# Fitting a nanobody to a DUF302 protein

The nanobody in this walk-through covers a surface where a short helical stretch lies beside β-strands and their connecting loops. The target, a DUF302 domain-containing protein from Hymenobacter coccineus, presents proline, leucine and phenylalanine side chains here, interspersed with polar groups.

Target sequence: MGLLHTTAADLPHFVLAHAKVMAMVVRAESAAGARLRPVFEQFATNRAYAGITFVWLPAADAAPAGPLLTAPFFCTFAQGQLVYSDTLTTEQQVRGVLHALHAHG

Starting nanobody: QVQLQESGGGLVQAGGSLRLSCAASGSIARFLLMGWYRQAPGKLRELVAAITSDGRTGYADSVKGRFTISRDNAKNTVYLQMNSLKAEDTAVYYCNAYVLISDGLENYWGQGTQVTVSS

Modelled complex:
Amino acid sequence: MGLLHTTAADLPHFVLAHAKVMAMVVRAESAAGARLRPVFEQFATNRAYAGITFVWLPAADAAPAGPLLTAPFFCTFAQGQLVYSDTLTTEQQVRGVLHALHAHG
Amino acid sequence: QVQLQESGGGLVQAGGSLRLSCAASGSIARFLLMGWYRQAPGKLRELVAAITSDGRTGYADSVKGRFTISRDNAKNTVYLQMNSLKAEDTAVYYCNAYVLISDGLENYWGQGTQVTVSS
């Protein structure tokens, strides 16, 4: 299905509509975000992960929070529930979270 | 810290109705998504209904047309109106909310309220 662009307001729609969702929340301009976006797109087009809906969204319009980190924030959802949430900076970290979501019963 | 408190559960006959409430200790306008999940004995917790900060709703197929989620920002409360209840709706119902914080999404759960539908 490829990497879908969404917003914070629309993210819950994907969470409710799909069995497994992995979201990349891109803070403003970020070096880690720029490095990781092509990696995340590659995962989103890989047929091994066809059961996972991959989305990305900007953090700028999210709920009020303190200063955002420069690196992207990732979260995963299974059957409508938040499973994982953290800032990730390397492909190895993102792959690990993806594999855990893929294996989620 | 956010506290969520469910109320309105109980025993009801099949075909009947209940209204669940989830009161938050702070403004619910900050929540990206609030919703209701349920868990019957021996089963996984499942999403029932959810509502976004701007009022859009989503429902599990098993409850569409019977359940309605709504929110009242002035009372900091989310409601689940459950009509045409069936035995299969028997479960503990949990309120849940997601809030964006400085380094991620934060997930809050209530303690749960029992709904029992008798034949």

All structures and binding outcomes described here are computed; none is measured. Numbering runs sequentially along each chain, without an antibody scheme. Every substitution is in the binder, and each mutant is compared with the parent, the best design so far. Substitutions carry forward only when a mutant becomes the parent.

## 1. Position 52

The first mutant changes T to V at position 52, in CDR2, where threonine rests against target P12. Predicted binding is essentially unchanged. Valine, similar in shape, keeps that contact, which suggests the hydroxyl contributes little.

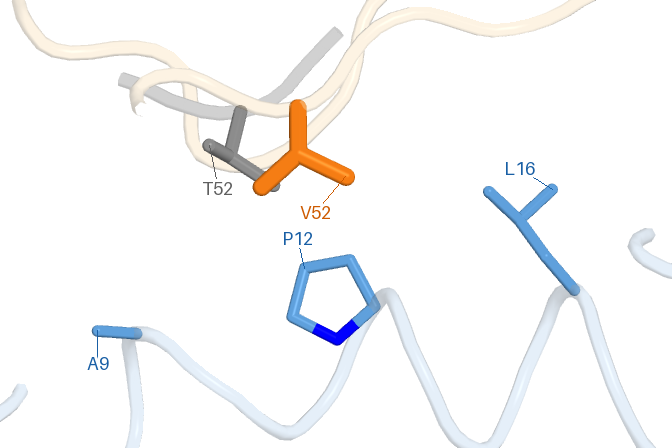
T to V at position 52, with the old side chain gray, the new one orange, and target A9, P12 and L16 blue. In every panel, a dashed line is a polar contact in that particular model; the text goes by what most predictions agree on, which may be fewer bonds.

## 2. Position 104

G to L at position 104 replaces a CDR3 glycine that grazes target R27, F73 and S85. The mutant ranks lower and cannot be placed confidently on the target. The loop may need glycine's small size or backbone freedom.

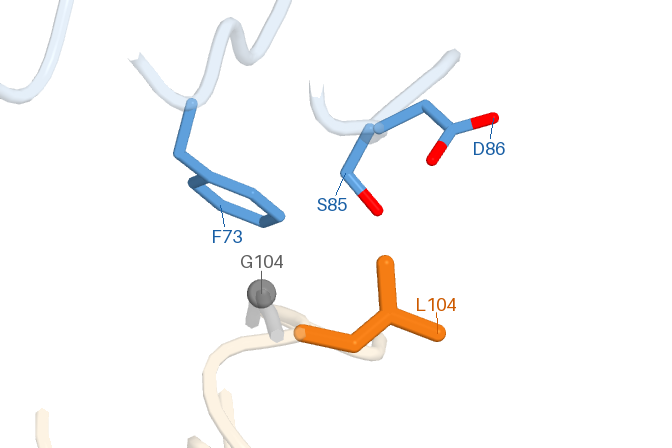
G to L at position 104, with target F73, S85 and D86.

## 3. Positions 33 and 56

L to S at position 33 accompanies R to N at position 56. Binder L33 packs against target P12, while R56 forms a salt bridge with target D10 and a hydrogen bond to the A9 backbone. Predicted binding is weaker, and no reliable pose emerges. Losing either the nonpolar surface or the charge could be responsible.

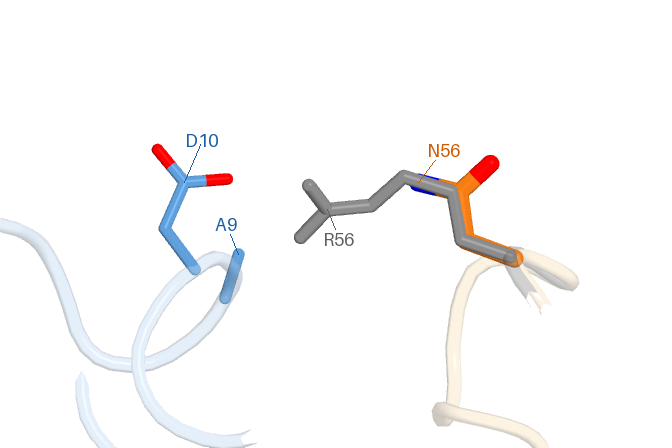
R to N at position 56, overlaid on the parent's pose, with target A9 and D10.

## 4. Position 107

N to I at position 107 alters a CDR3 residue lying against target L82. This is predicted to impair binding. The pose is uncertain, so contacts offer no explanation, but a nonpolar neighbour evidently does not guarantee that a nonpolar replacement fits.

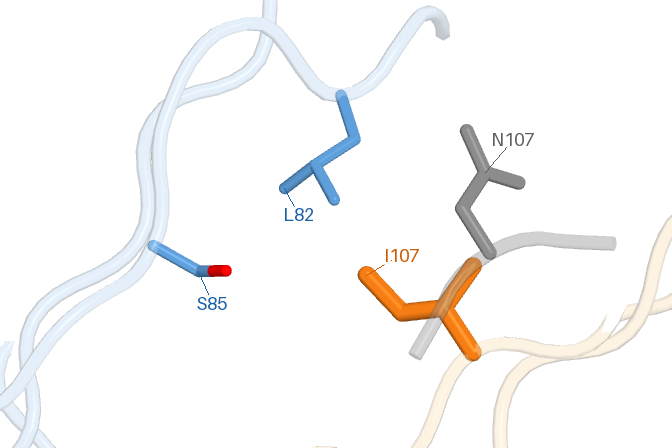
N to I at position 107, with target L82 and S85.

## 5. Positions 32, 33 and 98

This mutant combines L to I at position 32, L to K at position 33 and Y to S at position 98. Binder L32 brushes target A8 and P12, and L33 packs against P12. The tyrosine meets target F77 and L82 and hydrogen-bonds to the G80 and L82 backbones. Predicted binding is reduced, with no dependable pose. A charge beside proline and a missing aromatic ring are both plausible costs.

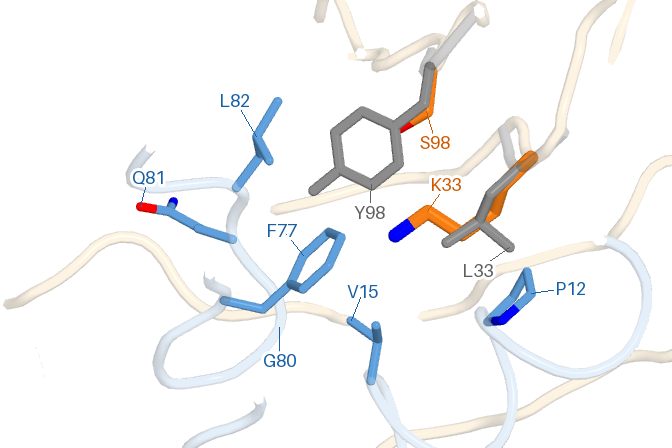
Y to S at position 98 and L to K at position 33, overlaid on the parent's pose, with target P12, F77 and L82.

## 6. Positions 30 and 52

R to L at position 30 joins T to Y at position 52. The arginine has no consistent partner; the threonine touches target P12. The mutant is predicted to bind more weakly, and its placement is unresolved. Tyrosine may crowd the helix, though neither substitution is tested alone.

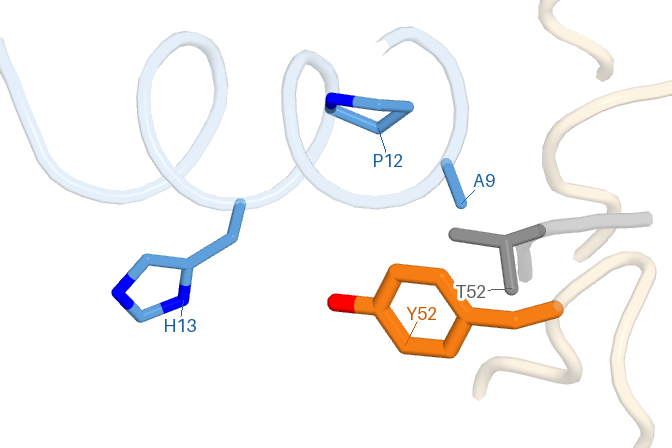
T to Y at position 52, with target A9, P12 and H13.

## 7. Positions 30, 32 and 100

Here the substitutions are R to Q at position 30, L to I at position 32 and L to F at position 100. Binder L32 lightly touches target A8 and P12; the others make no steady contact. The mutant ranks lower. Without a trustworthy pose, the cause stays open.

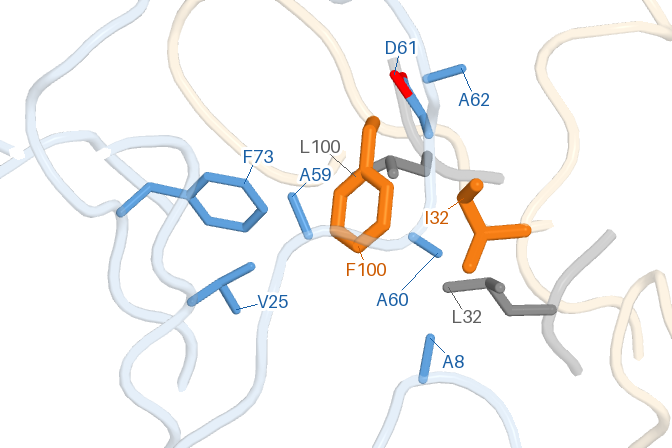
L to F at position 100 and L to I at position 32, with target A8, V25, A62 and F73.

## 8. Position 98

Y to F at position 98 removes the hydroxyl from a residue that contacts target F77 and hydrogen-bonds to the G80 and L82 backbones. Predicted binding is about the same. The ring still meets F77, while those hydrogen bonds, the L82 packing and binder R56's salt bridge to target D10 disappear. The ring seems to matter more than these polar links.

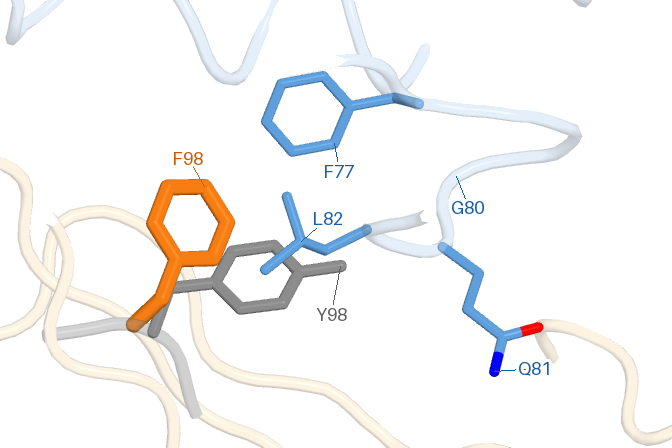
Y to F at position 98, with target F77, G80, Q81 and L82.

## 9. Position 32

L to Y at position 32 enlarges a CDR1 residue that skims target A8 and P12. The mutant ranks level with the parent. Tyrosine packs against both, and binder T52 reaches target H13, but the salt bridge to D10 is lost. Gains and losses may cancel, or all may be minor.

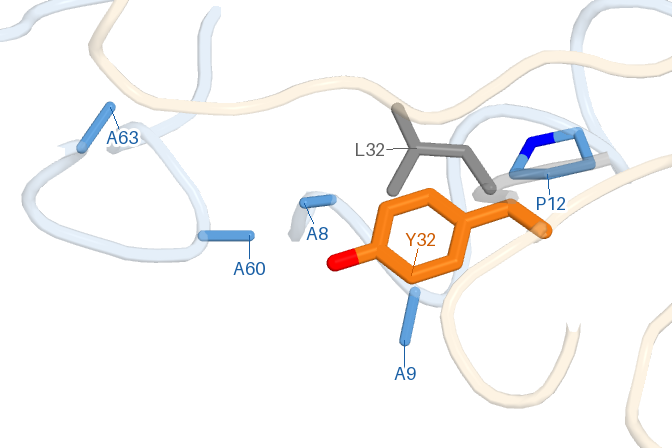
L to Y at position 32, with target A8, A9 and P12.

## 10. Position 104

G to F at position 104 puts a ring where glycine just reaches target R27, F73 and S85. Predicted binding is weaker, and the pose is uncertain. Together with the leucine result, this suggests the position accommodates bulk poorly.

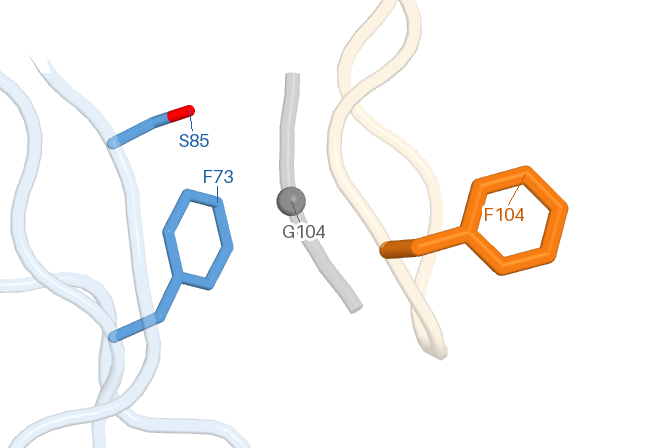
G to F at position 104, with target F73 and S85.

## 11. Position 102

S to V at position 102 changes a CDR3 residue in glancing contact with target R27 and L69. Predicted binding is effectively unchanged. Valine touches target A62 and makes a backbone hydrogen bond to R27. Binder L32 gains packing with target A8 while binder L105 loses target C75, apparently an even trade.

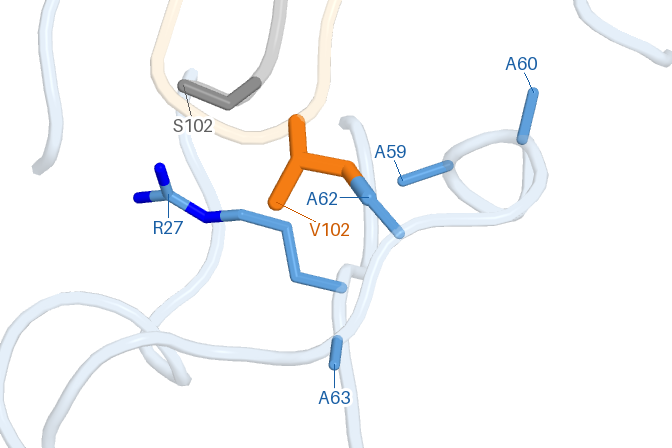
S to V at position 102, with the parent overlaid on the mutant's pose, near target R27, A62 and A63.

## 12. Position 105

L to I at position 105 reshapes a CDR3 residue that contacts target C75 and L82 and hydrogen-bonds through its backbone to S85. The substitution is predicted to improve binding, and this mutant becomes the parent. Isoleucine keeps only the L82 contact, but binder L32 settles against target A8 and P12. Branching nearer the backbone may help by changing how the whole binder sits.

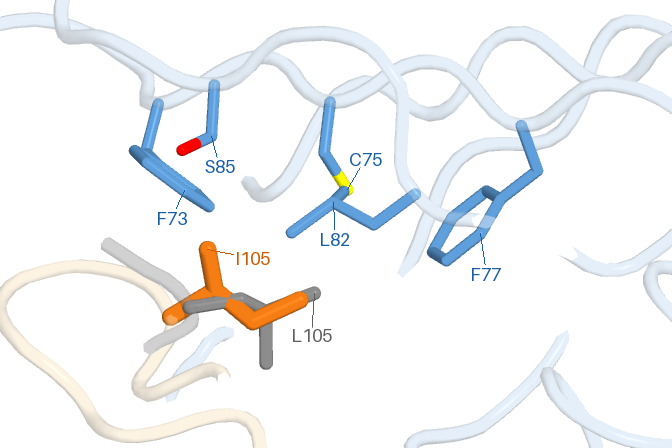
L to I at position 105, with target C75, L82 and S85.

## 13. Positions 98, 101 and 102

Y to V at position 98 comes with I to M at position 101 and S to D at position 102. In the new parent, the tyrosine meets target F77, the isoleucine grazes A62, A63 and A65, and the serine shares a backbone hydrogen bond with A63. Predicted binding is reduced. Valine only skims target F77 and L82, methionine has no steady partner, and aspartate brushes R27. New hydrogen bonds to target S85 and L82 apparently fail to compensate, though no single substitution can be blamed.

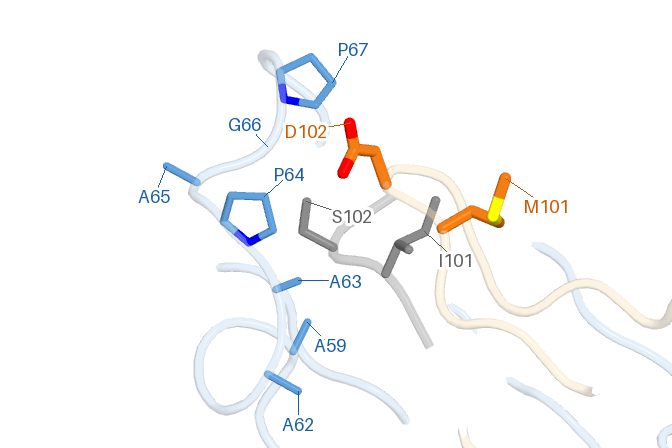
S to D at position 102 and I to M at position 101, with target A62, A63, P64 and A65.

## 14. Positions 33 and 100

L to V at position 33 is paired with L to V at position 100. Binder L33 covers target P12 and L16. Binder L100 now nestles among target A8, V25, L57, A62 and F73, with a backbone hydrogen bond to A63. Predicted binding is far weaker, and no convincing pose remains. Valine is probably too short at one or both sites.

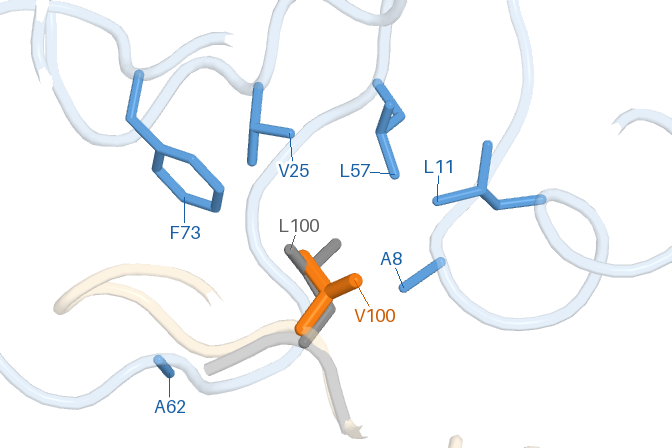
L to V at position 100, with target A8, V25, L57, A62 and F73.

## 15. Position 52

T to V at position 52 returns in the current parent, where threonine still touches target P12. The ranking hardly moves. Valine keeps P12, binder A50 gains target L16, and the backbone of binder R45 hydrogen-bonds to target Q81. The hydroxyl again appears dispensable.

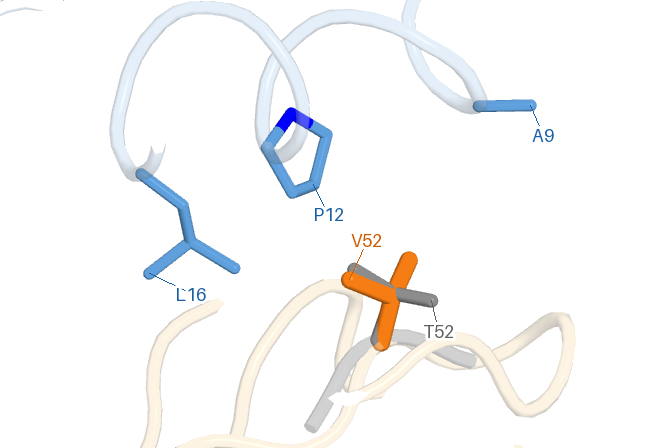
T to V at position 52, with target A9, P12 and L16.

## 16. Positions 32 and 102

This mutant carries L to N at position 32 and S to A at position 102. The leucine lies against target A8 and P12; the serine's backbone pairs with that of target A63. Predicted binding is much stronger, and both substitutions enter the parent. Asparagine retains P12, while alanine only brushes target R27 and the loop around A62. Elsewhere, binder L100 gains target L11, and the R45 backbone bonds to target Q81. The benefit may come from this resettling, but cannot be assigned to either substitution.

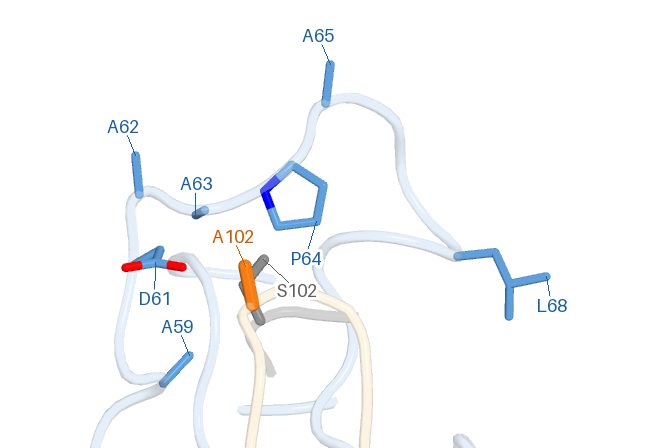
S to A at position 102, with target A59, D61, A62, A63 and P64.

## 17. Positions 58 and 104

G to L at position 58 and G to R at position 104 replace glycines that lightly touch target L16 and F73, respectively. The mutant ranks far lower. Leucine packs against L16, while arginine merely grazes F73. Despite new contacts elsewhere with target H13 and F73, the recently gained L11 and Q81 contacts vanish, as does binder Y37's packing with target G80. Bulk at position 104 is again a suspect, though position 58 may contribute.

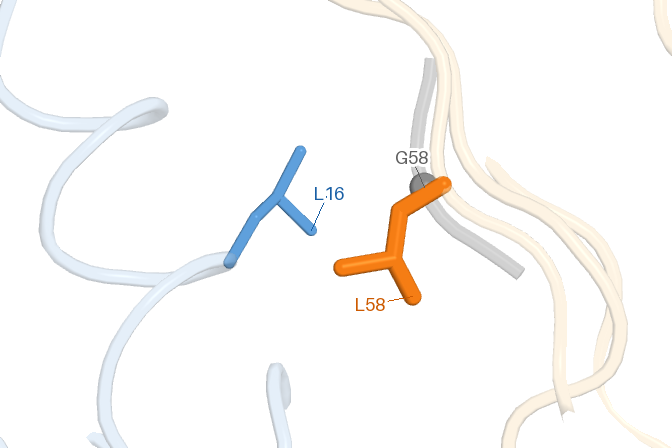
G to L at position 58, with target L16.

## 18. Positions 52, 57 and 98

T to V at position 52, T to L at position 57 and Y to W at position 98 arrive together. Binder T52 touches target P12 and H13, T57 has no steady partner, and Y98 meets target F77. The mutant is predicted to bind more tightly and becomes the parent. Tryptophan spans target L11, P12 and F77, valine keeps threonine's contacts, and leucine finds none. Binder D54 hydrogen-bonds to target H13 and I105 gains target F73, while N32 leaves P12. A larger ring bridging helix and strand is a plausible explanation, but that substitution is never isolated.

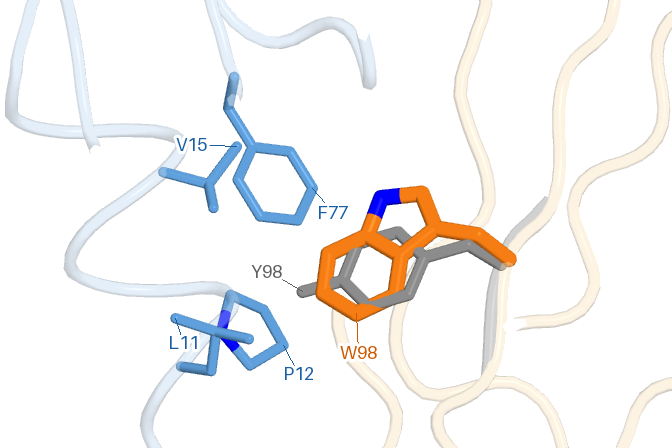
Y to W at position 98, with target L11, P12, V15 and F77.

## 19. Position 33

L to G at position 33 removes the side chain covering target P12 and L16. Predicted binding is greatly reduced. Glycine makes no lasting contact, binder A50 loses target L16, and binder R45 loses its hydrogen bonds to target Q81. Binder N32, V52 and W98 pick up helix contacts, but apparently cannot replace leucine's packing.

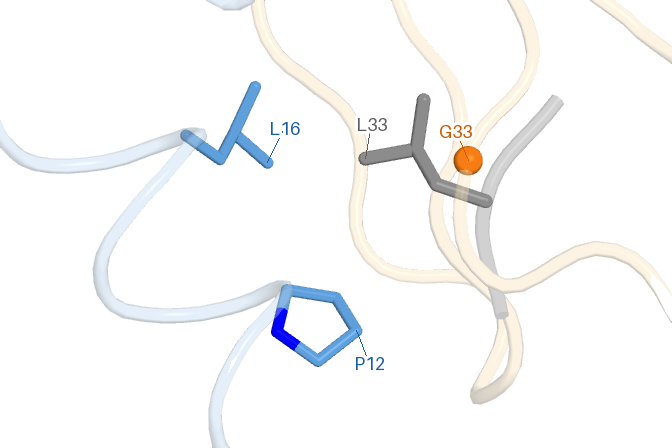
L to G at position 33, with target P12 and L16.

## What this target wants from a binder

The best design is mutant 18, which has a confidently modelled interface and is predicted to bind far more tightly than the start. Its substitutions leave it with N32, V52, L57, W98, A102 and I105.

Final sequence: QVQLQESGGGLVQAGGSLRLSCAASGSIARFNLMGWYRQAPGKLRELVAAIVSDGRLGYADSVKGRFTISRDNAKNTVYLQMNSLKAEDTAVYYCNAWVLIADGIENYWGQGTQVTVSS

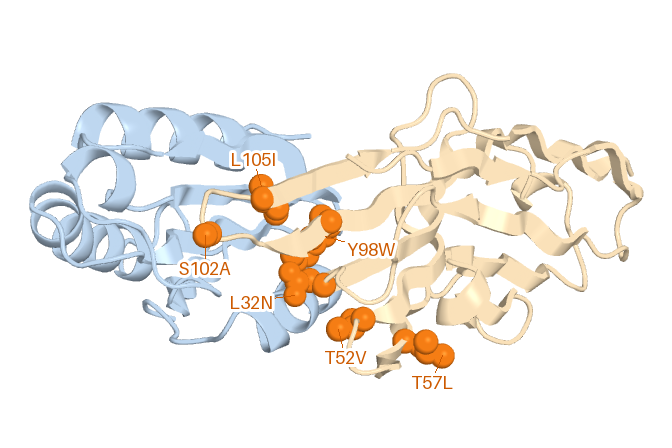
The final complex, with the target pale blue, the binder pale orange and side chains that differ from the start as orange spheres.

The predictions favor well-fitted nonpolar side chains across the helix and strands. That means leucine at binder position 33 over target P12 and L16, an aromatic ring at 98 against F77, leucine at 100 against A8 and L11, and isoleucine at 105 against F73 and L82. Single substitutions support the choices at 33 and 105; the evidence at 98 and 100 comes mostly from combinations.

Around this core, the final model has binder D54 and R56 hydrogen-bonding to target H13, and framework Y37, R45 and W109 holding target G80 and Q81. Threonine and valine both suit position 52, and asparagine at 32 with alanine at 102 is favored as a pair.

The predictions argue against stripping the side chain from position 33, replacing glycine 104 with anything bulky, or putting isoleucine at 107. They favor side chains of the appropriate shape over simply adding hydrophobic surface or hydrogen bonds.